# Side-chain swaps in a minibinder against the ASCH domain of activating signal cointegrator 1

The target was the ASCH domain of mouse activating signal cointegrator 1. Its site was a broad, largely hydrophobic set of strands, bordered by loops and helices bearing aromatic and charged residues.

Target sequence: LSMHQPWASLLVRGIKRVEGRSWYTPHRGRLWIAATGKRPSPQEVSELQATYRLLRGKDVEFPNDYPSGCLLGCVDLIDCLSQKQFQEQFPDISQ

Starting binder, 89 residues: NIVEPFVPGADAPLIVRSRPDGFVHEERNRMLRRLRRGDRALYRRISGQFAELIRRMDEEAYRDPEAMVRLNAQMTRLMDELEREVRAL

Predicted structure:
Amino acid sequence: LSMHQPWASLLVRGIKRVEGRSWYTPHRGRLWIAATGKRPSPQEVSELQATYRLLRGKDVEFPNDYPSGCLLGCVDLIDCLSQKQFQEQFPDISQ
Amino acid sequence: NIVEPFVPGADAPLIVRSRPDGFVHEERNRMLRRLRRGDRALYRRISGQFAELIRRMDEEAYRDPEAMVRLNAQMTRLMDELEREVRAL
């Protein structure tokens, strides 16, 4: 799965836990995460860290850097919701 | 009341969990450096294969979940090959 930084590192580190895509997959288990070549600005990093600090709490540990154009690691893909399932579980957001 | 940031209009959320040793960037780089010292031709081939897979993940898998699954399996095989070759040095 290809992602822009800083979201890619946040996903691999478990700080980000949901990623939205325009497609469905039945695949589950190991999912490799690669960072695109786009380098995030310091402002983008700071703003996103502030957002996730609110979501996860002030004790969250962010990565020291956000490397681009590389394989970062892998996660476990636990679930991929269909549009119907997403609307049922998150009705306020899906509308 | 705090909800993880989500892009409106996304069709299907992926729900993920981190792996304890899931961040591999630095370990992969260490393995590649060891390979470069031990077998420069193999290092060039494997490094090129990683670069090509990363490019294809970005270009081919963006709108094609079947391509995403196929390329994900190829990445697993390439990581396993790197580990084997470094061990054999």

All structures and effects on binding were computed by a predictive model, not measured.

The binder's strand, residues 11–17, paired with target R17–R21 on one side and target D76–L81 on the other. Its three helices covered target W23, W32 and L71, and its N-terminal loop reached toward target L55. Each variant was made from the parent, the best design up to that point.

## I2W/V3L/H25I/T76Q

Binder I2 rested on target L55, which V3 only grazed. In the helices, binder H25 touched target P67 and C70 and shared a backbone hydrogen bond with L72, while binder T76 hydrogen-bonded to target W32. Predicted affinity fell with these swaps.

The pose shifted, and binder W2 lay against target V18, F86, F90 and I93. Binder Q76 kept its hydrogen bond, but backbone bonds to target L72 and R21 were lost. That lost pairing may have outweighed the new packing, though no single swap could be blamed.

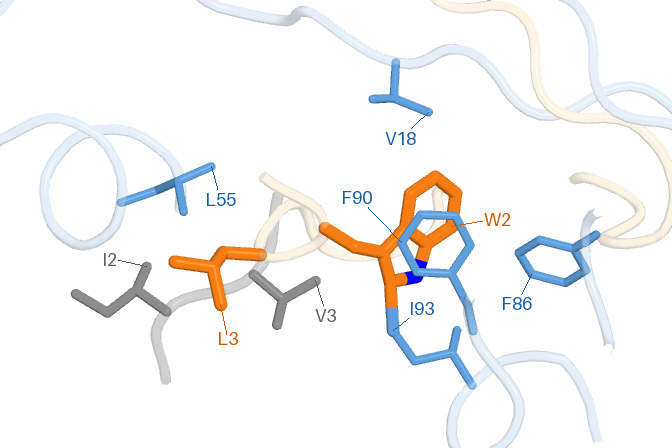
I2W and V3L near target V18, L55, F86, F90 and I93, with the old binder laid onto the new pose (old side chains gray, new ones orange, target residues blue). In every panel, a dashed line is a polar contact in that particular model; some don't hold up in repeat predictions, and the text doesn't count them.

## R63D/T76D

Binder R63, in a loop, brushed target W23, and T76 in the third helix bonded to target W32. The calculation showed no real preference. Binder D76 kept that bond and added a salt bridge to target R30, perhaps offset by binder E4 losing its bonds to target K16 and Y52.

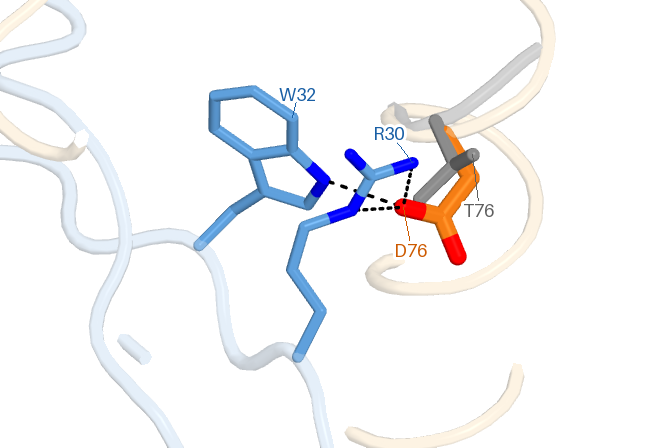
T76D with target R30 and W32.

## V24T

Just before the first helix, binder V24 contacted target W32 and G73 and paired with the L72 backbone. Predicted affinity held steady. Threonine gave up target W32 but kept the rest, suggesting that the backbone mattered more here than a fully nonpolar side chain.

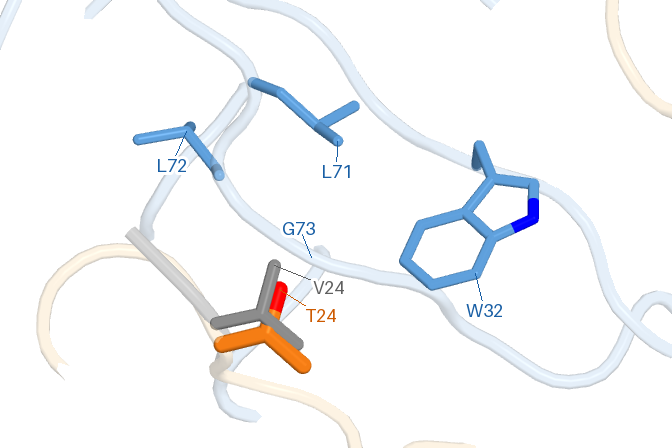
V24T among target W32, L71, L72 and G73.

## F23Q

Binder loop residue F23 lay against target V12 and R13. The variant was predicted to bind about as well as the parent. Glutamine left target V12 and hydrogen-bonded to R13, plausibly an even trade.

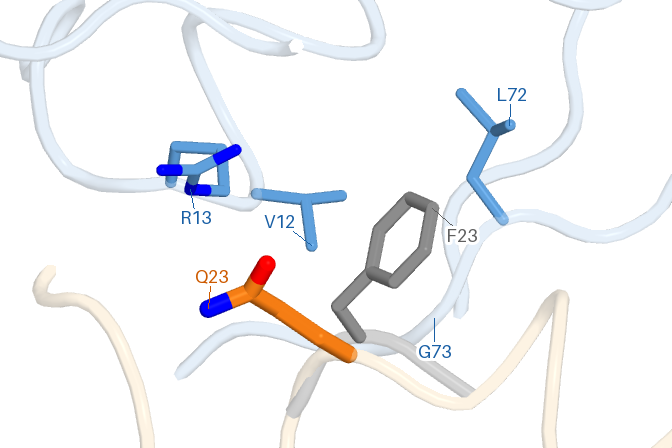
F23Q beside target V12 and R13.

## M68D

In the third helix, binder M68 nestled among target W23, T25 and L31. This swap was expected to reduce affinity. Aspartate made only glancing contact with target W23 and T25, and a short, charged side chain probably suited this greasy patch poorly.

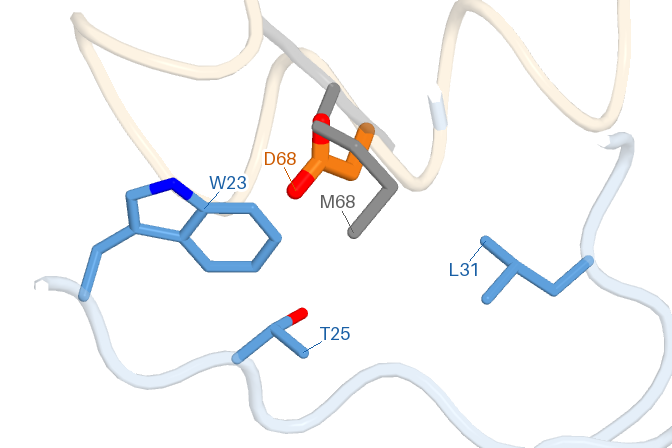
M68D with target W23, T25 and L31.

## P13I

Binder P13, within the strand, paired with the backbone of target L81 and touched F86. Predicted affinity rose, and the variant became the parent. Isoleucine kept both interactions and reached target V18. The extra packing may have helped, as may the removal of proline, whose ring restricts the backbone and generally suits strands poorly.

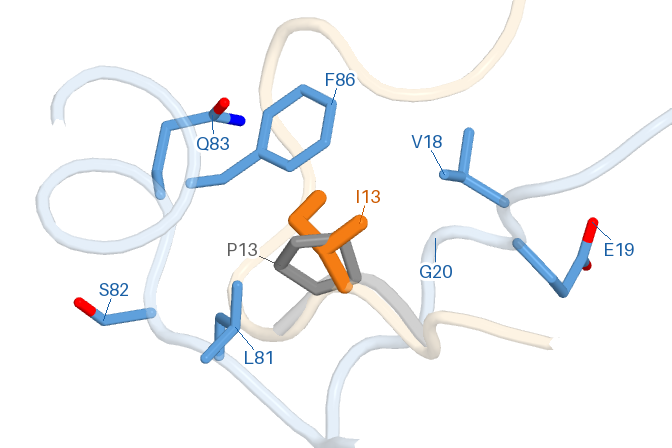
P13I near target V18, L81 and F86.

## I2L/V3E

In the new parent, binder I2 skimmed target L55 and I93, while binder V3 leaned on I93. The swaps left predicted affinity much the same. Binder L2 found target F90 as E3 loosened from target I93, so one small hydrophobic contact seemed to replace another.

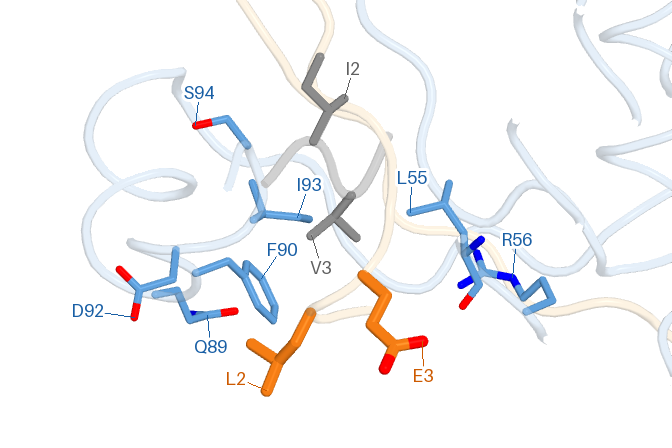
I2L and V3E near target L55, R56, F90 and I93.

## D11L

At the start of the strand, binder D11 paired with target R21 and touched S22. The calculation was indifferent to the swap. Leucine made the same contacts, consistent with a position that worked mainly through its backbone.

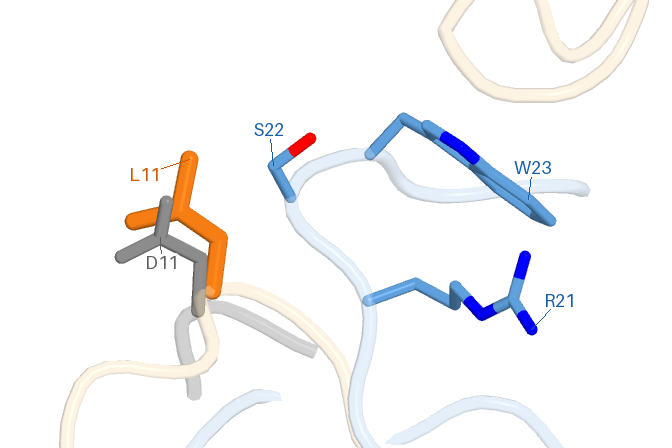
D11L alongside target R21, S22 and W23.

## V7P/I13A/R28K/M79I

Binder V7 and I13 both touched target V18 and F86, and the V7 backbone bonded to target Q83. From the helices, binder R28 met target L71, and binder M79 met target W32 and L71. The combination was slightly favored and became the parent.

Binder P7 settled against target V18 and G20. Binder A13 lost target V18 but retained F86 and the L81 pairing, while binder K28 and I79 kept their predecessors' partners. No swap could be credited alone. Still, the tolerance of alanine hinted that the earlier gain at position 13 owed more to removing proline than to adding bulk.

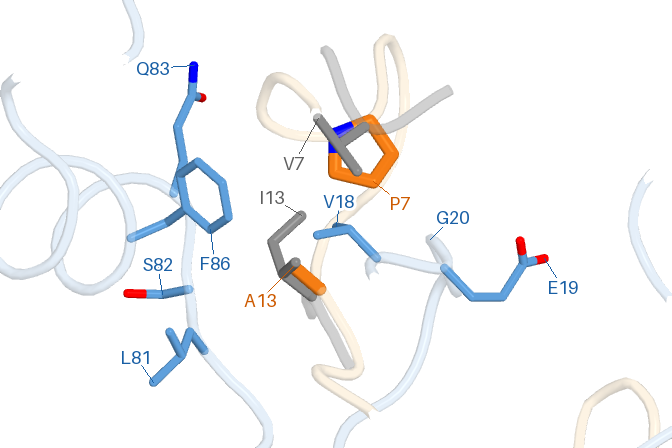
I13A and V7P with target V18, G20, L81 and F86.

## I2L/V3R

Binder I2 now sat among target R17, V18, F90 and I93, with binder V3 against target L55 and R56. No appreciable change in affinity was predicted. Leucine added target F86, while arginine gave up valine's packing and bonded to target R56 through its backbone. Either aliphatic residue apparently served at position 2.

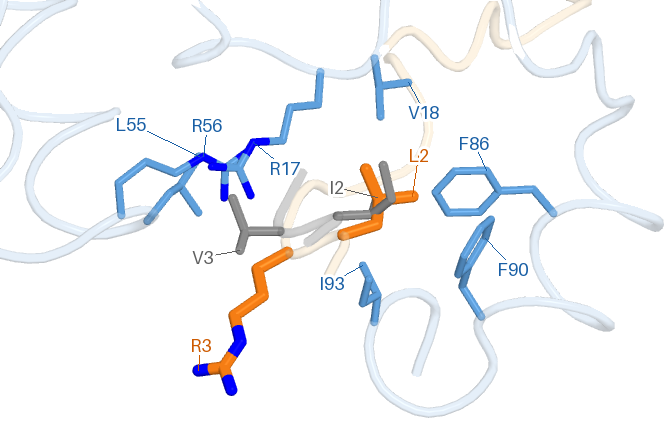
I2L and V3R near target R17, V18, R56, F86, F90 and I93.

## P5H/I15Y

Binder P5 had little contact with the target. In the strand, binder I15 touched target V18, D79, L81 and F86 and paired with I78 and D79. The variant was predicted to bind much like the parent. Histidine remained peripheral, and tyrosine moved its contacts to target R17, I78 and F90. The backbone pairing survived, which probably explained the tolerance.

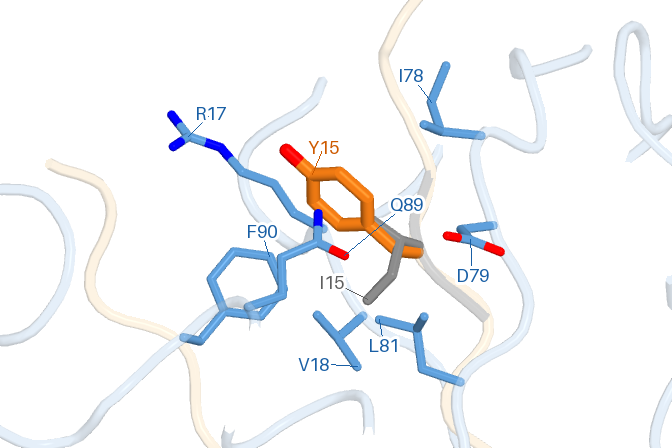
I15Y with target R17, I78, D79 and F90.

## F6S/I15T

Binder loop residue F6 covered target S82, Q83 and F86, the last also contacted by binder I15. Predicted affinity stayed level with the smaller, polar pair. Serine hydrogen-bonded to target Q83 and threonine to the target D79 backbone, and both still touched F86. The new bonds may have compensated for lost packing.

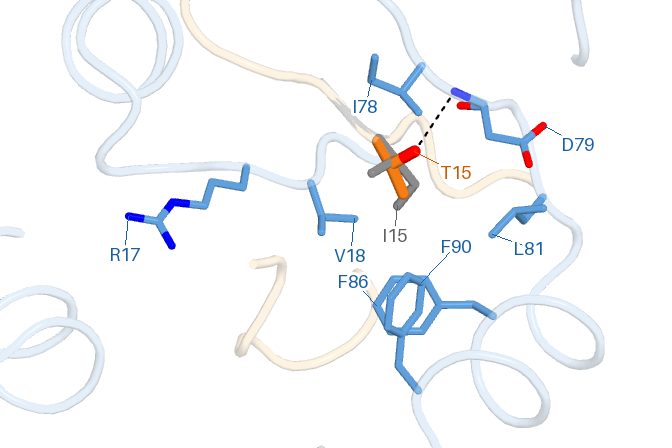
I15T near target I78, D79, L81 and F86.

## F23E/R63D

In this parent, binder F23 touched only target V12, and binder R63 grazed target W23. Predicted affinity rose slightly, and both swaps were carried forward.

Binder E23 retained target V12 and formed a salt bridge with R13, whereas binder D63 stayed at the fringe. The charge pair was the likelier cause, since uncharged glutamine at position 23 had made no difference, nor had the earlier pair containing R63D. F23E was never tested alone, however.

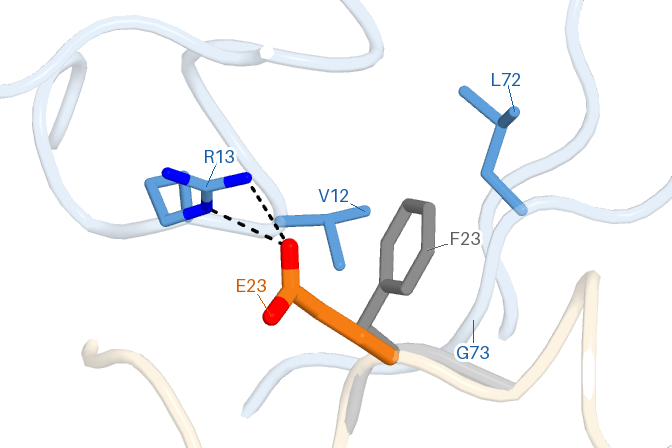
F23E beside target V12 and R13.

## N1D/F6I/A12Y/I79V

The backbone of binder N1 bonded to target R56, and binder F6 lay over target S82, Q83 and F86. Binder A12 paired with target R21 and touched Y24, while binder I79 met target W32 and L71. The calculation neither favored nor disfavored the set.

Binder Y12 spread across target S22–Y24 and C80–S82, and binder D1 kept its bond. Binder I6 lost target S82, and binder V79 lost target L71. Gains and losses may have cancelled, but the contacts did not settle the matter.

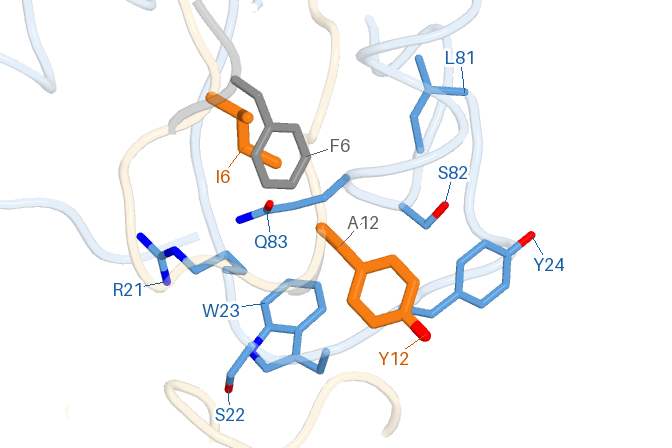
A12Y and F6I with target S22, W23, Y24, L81, S82 and Q83.

## M68V

Binder M68 rested against target W23 and L31. Valine was expected to leave affinity about unchanged. It reached only target W23, so, taken with M68D, nonpolar character appeared to matter more here than length.

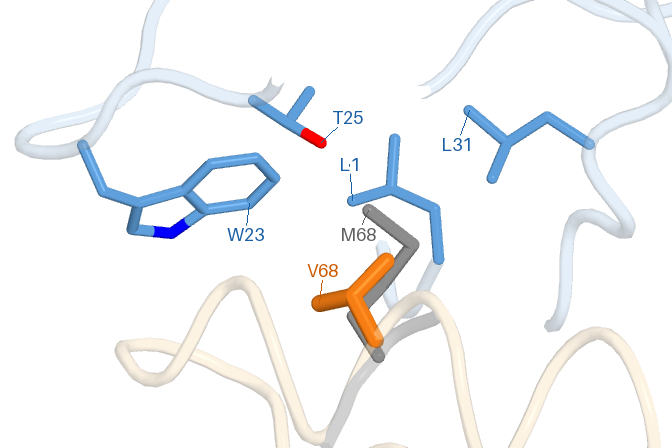
M68V near target W23 and L31.

## V7P/P13A/F23E/R28K/R63D/M79I

The best design overall carried these swaps relative to the start. It was predicted to bind far better than the starting binder, and its interface was modelled with confidence.

Final sequence: NIVEPFPPGADAALIVRSRPDGEVHEEKNRMLRRLRRGDRALYRRISGQFAELIRRMDEEAYDDPEAMVRLNAQMTRLIDELEREVRAL

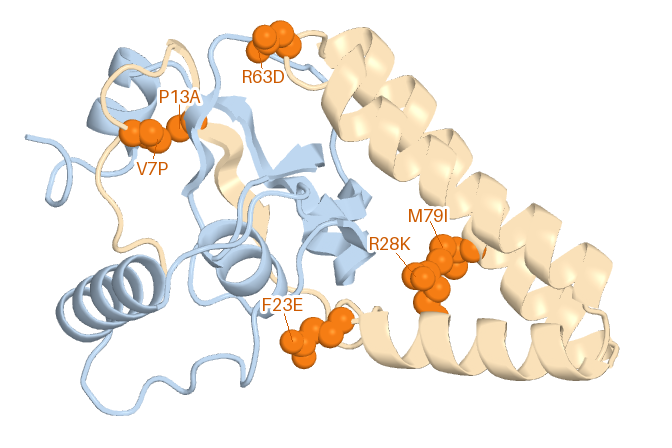
The final complex, with the target pale blue, the binder pale orange and side chains that differ from the start as orange spheres.

## What this target wants from a binder

The predictions favored a binder strand paired along both edges, with isoleucine or alanine rather than proline at position 13. Binder positions 11 and 15 accepted quite different side chains while their backbone bonds held. Hydrophobic binder L14 and V16 lay against target L77, and binder R17 formed a salt bridge with target D76, though these were never varied.

Across the helices, the favored design presented nonpolar residues at binder positions 50, 54, 57, 68, 75 and 79 to the surface around target W23, W32, A34 and L71. Methionine or valine suited position 68. At the rim, glutamate at binder position 23 probably helped a little by pairing with target R13, while most N-terminal swaps merely rearranged contacts.

The predictions argued against aspartate at binder position 68, and against combinations that shifted the pose and broke the backbone bonds to target R21 and L72.